Mutating a helical minibinder against an EthD domain-containing protein

The binder covered a patch of a bacterial EthD domain-containing protein where a helical stretch lay beside a loop and a strand. This surface offered nonpolar side chains to pack against and exposed backbone for hydrogen bonds. All structures and effects on binding described here were computed by structure prediction, and none was measured in a laboratory.

Target sequence: MIKVSVLYPAGASSRFDMDYYLATHIPLVGQRLGAAMKKAEIDQGLAGGAPGAPAPFMAAAHMYFDSVEAFQGAFGPHAAEIMGDLPNFTNAQPVLQISQIRQ

Starting binder: SHESPEARRQRIRESIDVIKMAAKEIRKIIREYKEADGKGRREALQRIAIVIATAAQIVHIFLL

This is the structural model for those sequences.
Amino acid sequence: MIKVSVLYPAGASSRFDMDYYLATHIPLVGQRLGAAMKKAEIDQGLAGGAPGAPAPFMAAAHMYFDSVEAFQGAFGPHAAEIMGDLPNFTNAQPVLQISQIRQ
Amino acid sequence: SHESPEARRQRIRESIDVIKMAAKEIRKIIREYKEADGKGRREALQRIAIVIATAAQIVHIFLL
């Protein structure tokens, strides 16, 4: 099982509309990816690791797939549409990571 | 795996679709740039950079 993480970095002029993300963007992703996406976790940043530090990421999504190939096959046909929705909720450059789950 | 030539072509086609969507979004931002003041123009240029960087990450994922 693999995890796809999408992290939205915080910055001086960054914004993230969590209400739109939860009400519109995530339902769009779920409808397009279907049963291939086994689980999704949506996080709002609370704090950084140093005293008084703000969260380095405003938000994060963690999505779970059986394999990289399962993710590619489900996401590929819809990538342009999903990417095209980003400006409706953020001006941050997302950081994408694919991880092998080890525990 | 023994990825077929057809599967590879589909990933290339999907990558082209992402690039076309990025270009469409950039043209929209350019129209907004033309109507904006100095602060709004700087923000429009930052949005263009984000669209390009996001599209590049997605295309890279298709080529894993």
């Amino acid at each position: 099982m693999i995890k796809v993480s999408v992290l939205y970095p915080a910055g001086a002029s960054s914004r993230f509309d969590m209400d739109y993300y939860l009400a519109t963007h995530i339902p769009l992703v779920g409808q397009r990816l279907g049963a291939a996406m086994k689980k999704a976790e949506i996080d709002q940043g609370l704090a950084g690791g140093a005293p008084g530090a703000p969260a380095p990421f405003m938000a994060a999504a963690h999505m779970y797939f059986d394999s990289v190939e399962a993710f590619q096959g489900a996401f590929g046909p819809h990538a342009a549409e999903i990417m095209g929705d980003l400006p409706n909720f953020t001006n941050a450059q997302p950081v994408l990571q694919i991880s092998q789950i080890r525990q | 795996s023994h990825e077929s030539p057809e599967a590879r072509r589909q990933r290339i086609r999907e990558s082209i679709d992402v690039i076309k969507m990025a270009a469409k979004e950039i043209r929209k931002i350019i129209r907004e740039y033309k109507e904006a003041d100095g602060k709004g123009r700087r923000e429009a240029l930052q949005r263009i950079a984000i669209v390009i960087a996001t599209a590049a990450q997605i295309v890279h994922i298709f080529l894993l």

The 64-residue binder engaged through two helices. The first lay along the target's helical stretch, while the second also reached the loop and strand, from A92 to I98. Each mutant was compared with the parent, meaning the best design so far, and only mutations from an improved mutant were carried forward.

The first mutant combined E25M in the first helix, where glutamate grazed target P87, with A53G in the second, where alanine rested on target Q93. It far outperformed the start in silico and became the parent. M25 packed against target G84 and P87, G53 kept little contact, and binder A55 gained contact with target M83. Methionine probably suited this nonpolar spot better than a charge, though neither mutation was tested alone.

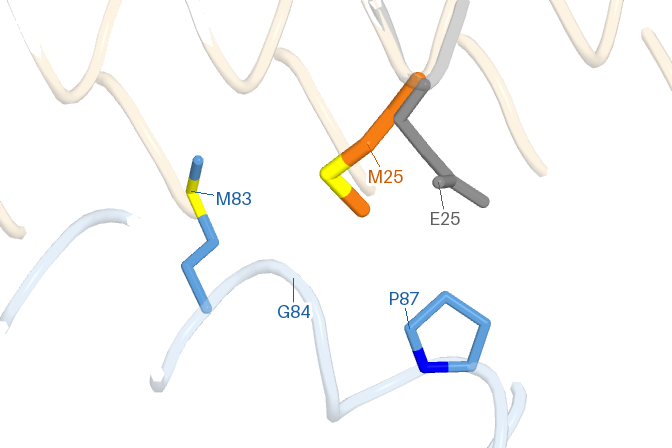
E25M is shown near target M83, G84 and P87, with the old side chain gray, the new one orange and target residues blue. Throughout, dashed lines are the polar contacts of just the one model drawn; a bond that most other predictions lack is treated as absent in the text.

A22I enlarged a first-helix alanine that lightly brushed target M83. The mutant underperformed the parent in silico by a wide margin. It could not be placed reliably on the target, so crowding by the branched side chain was only a possible explanation.

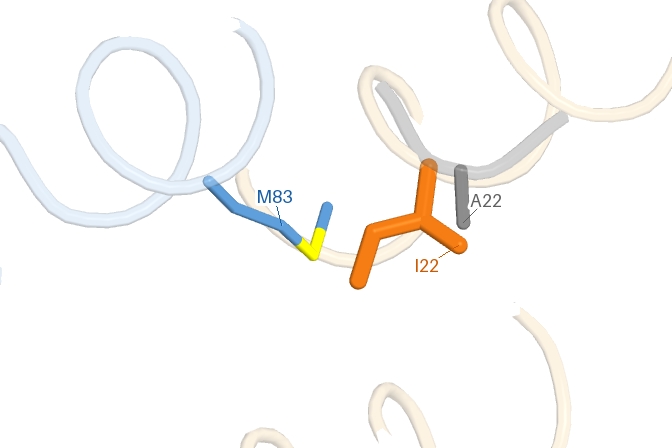
A22I is laid onto the parent's pose beside target M83.

D17F put an aromatic ring in place of a first-helix aspartate that skimmed target A80. In silico, it underperformed. Phenylalanine made just as little contact, so it may have added exposed nonpolar bulk with no packing in return.

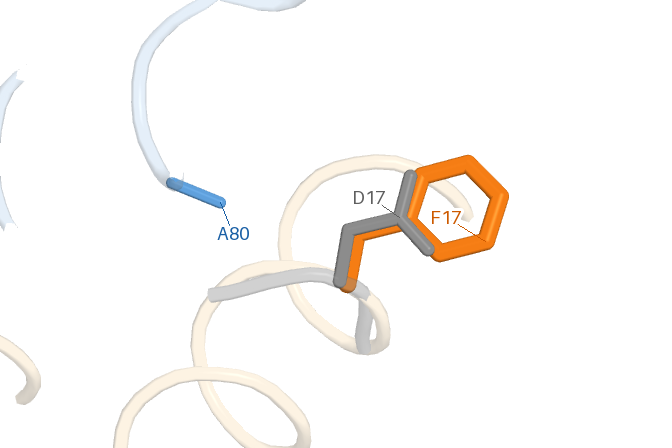
D17F is shown beside target A80.

The next mutant paired S1N, at a terminal serine scarcely touching target E69, with T54W, at a second-helix threonine seated on target M83 and P94. The pair underperformed in silico. N1 remained peripheral, while W54 additionally reached target L86 and L96, and binder A55 lost M83. The large ring may have disturbed neighboring packing despite its reach, although the two effects were not separated.

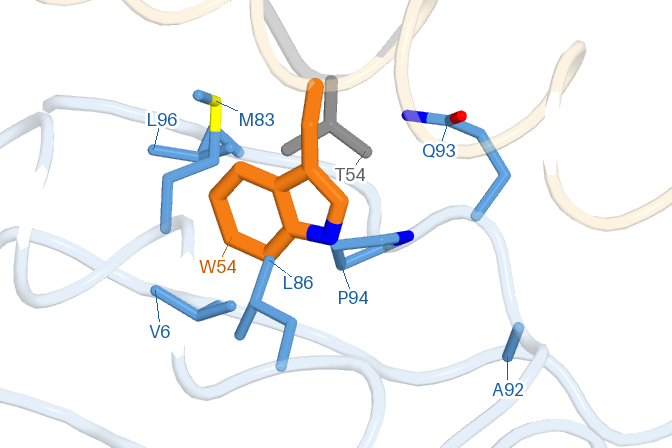
T54W is shown among target V6, M83, L86, A92, Q93, P94 and L96.

I58V shortened a second-helix side chain lying against target F75 and M83. It performed about as well as the parent in silico and was not kept. Valine retained F75 but lost M83, while binder L64 picked up target I98, perhaps offsetting the loss.

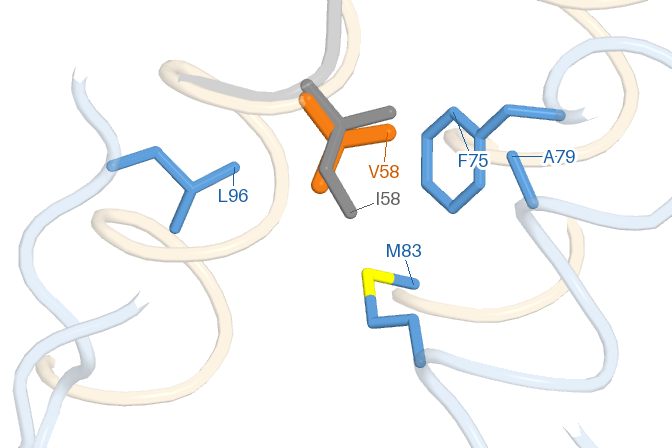
I58V is shown with target F75, A79, M83 and L96.

E14M replaced a first-helix glutamate that lay over target G76 and P77. This mutant underperformed in silico. Methionine touched the same residues, so the contacts left the decline unexplained.

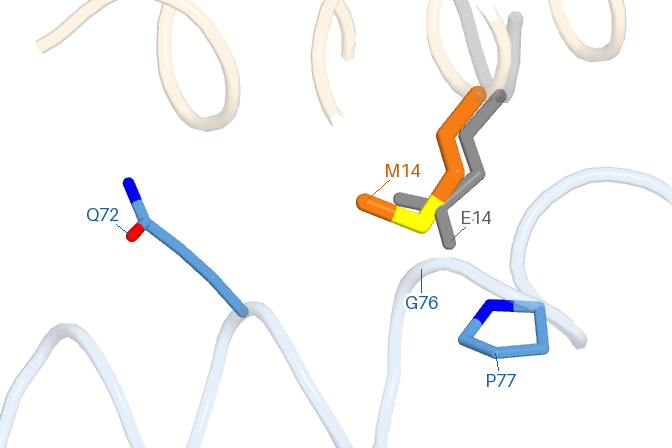
E14M is shown near target Q72, G76 and P77.

I50N exchanged a second-helix isoleucine, packed against target Q93, for a small amide. The mutant outperformed the parent in silico and took its place. Asparagine kept the Q93 contact and hydrogen-bonded to the backbone of target N91, while binder Q57 regained packing against target L96. The loop probably favored a side chain able to pair with its backbone, which isoleucine could not do.

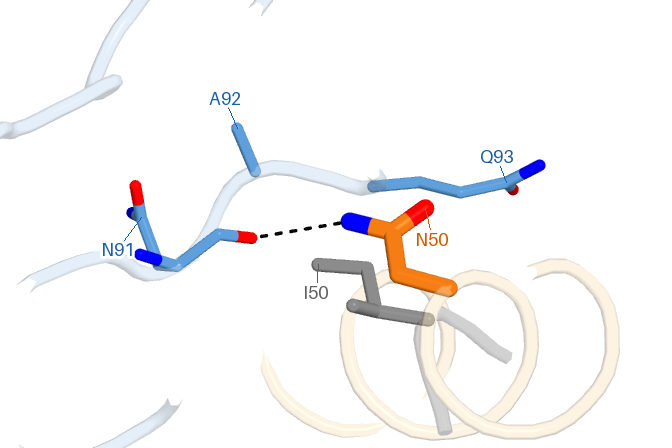
I50N is shown beside target N91, A92 and Q93.

E43D trimmed a second-helix glutamate that had no lasting contact with the target. The result in silico was essentially a tie, and the parent stayed. Aspartate only grazed target S13, apparently too peripheral a contact to matter.

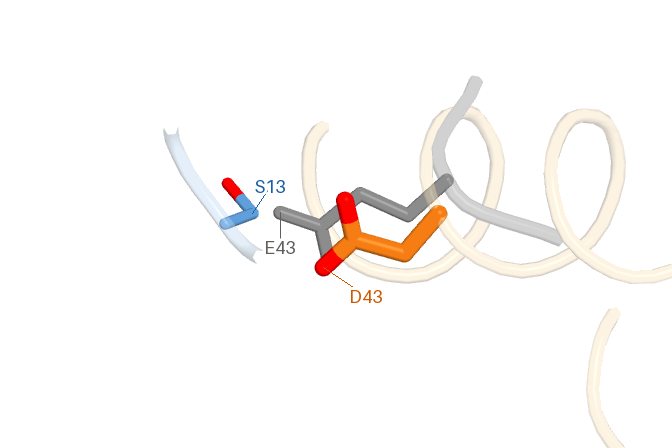
E43D is shown near target S13.

Q57K changed a second-helix glutamine that hydrogen-bonded to the backbone of target P94 and L96 and packed against L96. Lysine underperformed it in silico. The new side chain bonded to target Q93 and the P94 backbone but lost the L96 bond, and binder I61 also lost contact with L96. An amide can both donate and accept hydrogen bonds, which likely matched this backbone better than lysine, a donor only.

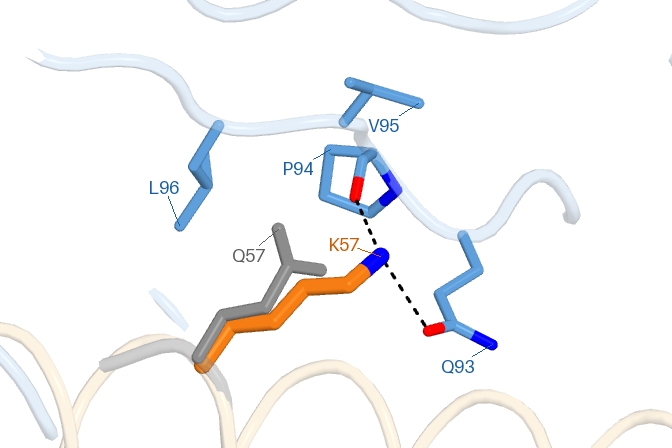
Q57K is shown with target Q93, P94, V95 and L96.

M25W enlarged the methionine introduced earlier, which by then lay against target M83, G84 and P87. In silico, the mutant heavily underperformed the parent. Tryptophan kept G84 and P87 but lost M83, suggesting that a rigid ring could not follow this surface as a flexible chain did.

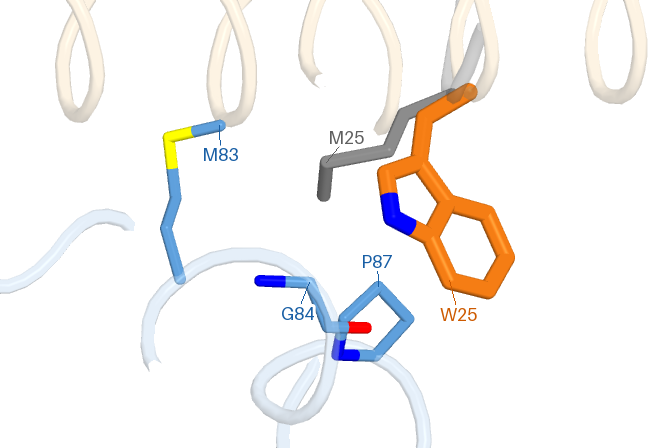
M25W is shown beside target M83, G84 and P87.

A22Y placed tyrosine where the binder's alanine only just reached target M83. It underperformed severely in silico. Tyrosine packed against M83, but binder V18, M25 and T54 all lost their contact with that residue. Together with A22I, this suggested that position 22 had to stay small for its neighbors to close around M83.

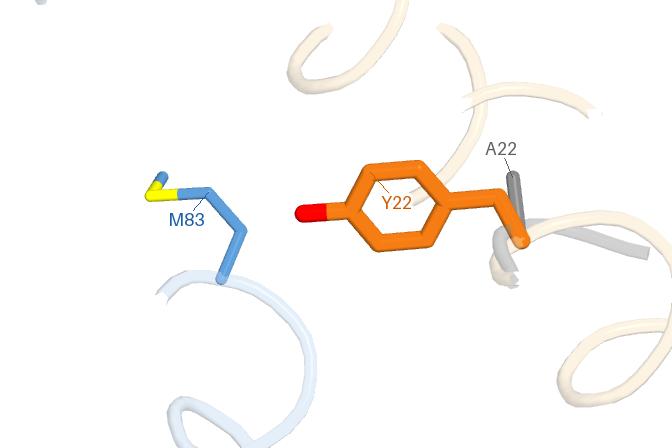
A22Y is shown next to target M83.

D17V substituted valine for the binder aspartate at the fringe of target A80. The mutant roughly matched the parent in silico and was set aside. Contact with A80 remained faint. The charge therefore seemed dispensable, and the earlier cost of phenylalanine more likely reflected its size or shape.

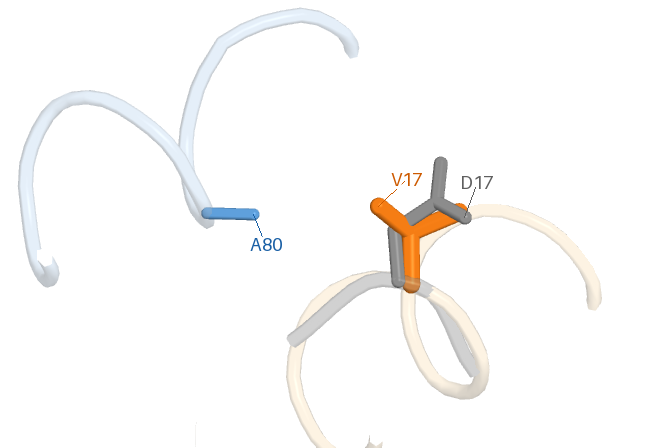
D17V is shown beside target A80.

F62L removed a ring near the end of the second helix that rested on target F75, G76 and A79. Outperforming the parent in silico, this mutant became the new one. Leucine packed only against F75, and its backbone hydrogen-bonded to target Q72, while binder Q57 lost its packing against L96. The smaller side chain may have let the helix end settle into position for that bond.

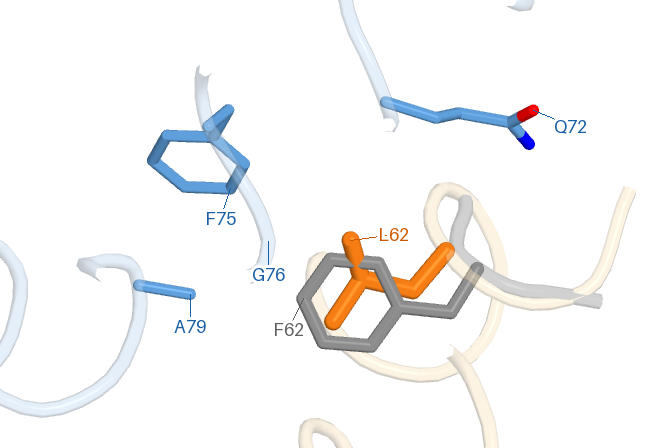
F62L is shown with target Q72, F75, G76 and A79.

Another mutant joined two second-helix mutations: R41K, at an arginine without steady target contact, and T54L, at the threonine on target M83 and P94. It came out about level in silico, leaving the parent in place. K41 likewise made no regular contact. L54 added target L86, and binder Q57 gained a bond to Q93 and packing against L96, but binder A55 lost M83. These shifts may have cancelled out.

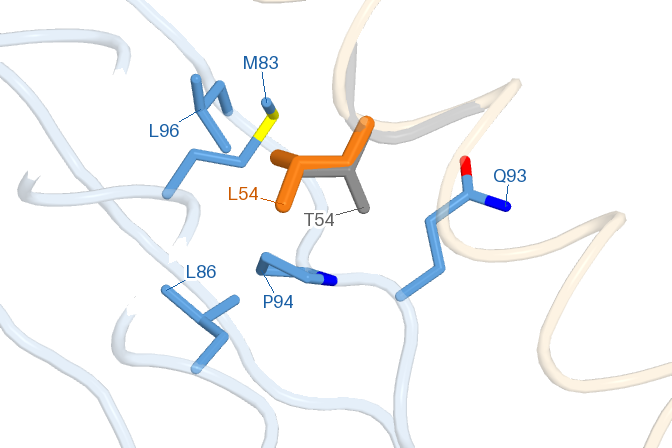
T54L is shown among target M83, L86, Q93, P94 and L96.

T54I changed the same threonine, still on target M83 and P94, by itself. It made no clear difference in silico and was not retained. Isoleucine added target L86 and L96, while binder A55 again lost M83. All three larger residues tried here came with that trade, which may explain why their extra reach brought no gain.

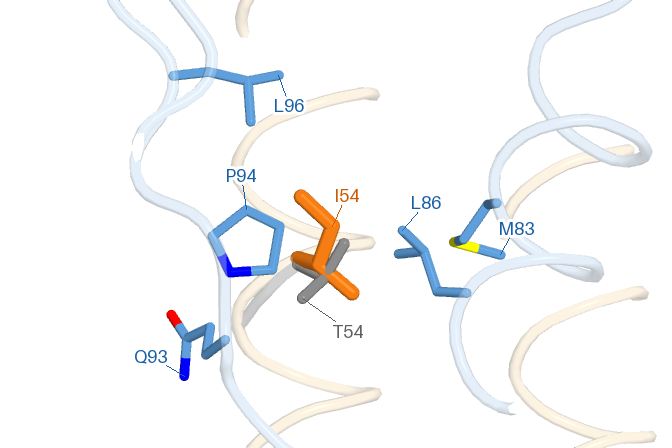
T54I is shown among target M83, L86, Q93, P94 and L96.

R11S shortened a first-helix arginine lying on target Q72, and accompanied L62Y, at the leucine that touched target F75 and bonded to Q72. The double mutant underperformed in silico. Both positions lost Q72, and tyrosine left F75 to pack against target G76 and bond to its backbone. Packing against target L96 passed from binder I61 to Q57. A looser hold on Q72 was a plausible cause, but neither mutation could be blamed alone.

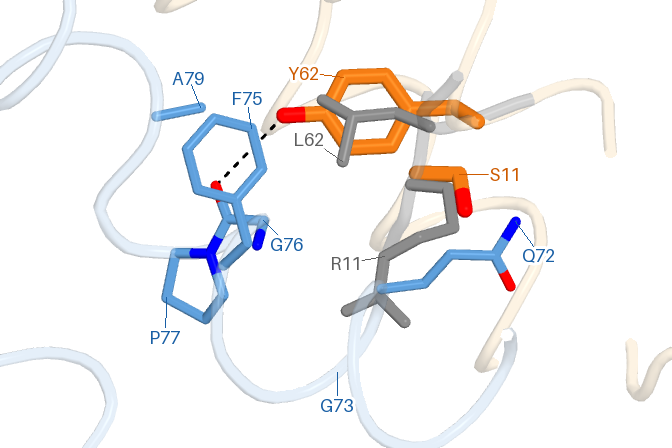
L62Y and R11S are shown with target Q72, G73, F75, G76, P77 and A79.

The best design carried E25M, A53G, I50N and F62L. It far outperformed the start in silico, and its interface was predicted with confidence.

Final binder: SHESPEARRQRIRESIDVIKMAAKMIRKIIREYKEADGKGRREALQRIANVIGTAAQIVHILLL

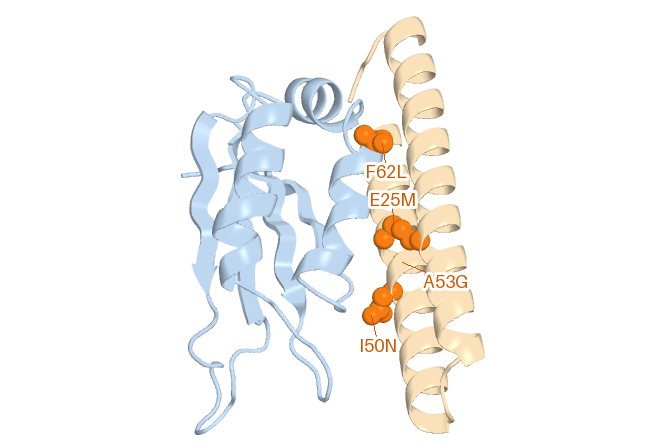
The final complex is shown with the target pale blue, the binder pale orange and side chains that differ from the start as orange spheres.

The predictions favored a close nonpolar fit around target M83, supplied by binder V18, M21, M25, T54, A55 and I58, with flexible methionine at 25 and small alanine at 22. Along the target's loop and strand they favored amides that paired with backbone: binder N50 with N91, and Q57 with P94 and L96. Aliphatic I61 and L62 covered target F71, F75, L96 and I98 and bonded through their backbones to Q72, while binder R11 and E14 lay on target Q72, G76 and P77.

Medium aliphatic side chains were tolerated at binder positions 17, 54 and 58, without predicted benefit. The predictions argued against bulk at 22, aromatic rings at 17 and 25, methionine at 14 and lysine at 57. Less certainly, because they came in double mutants, they also disfavored tryptophan at 54, serine at 11 and tyrosine at 62.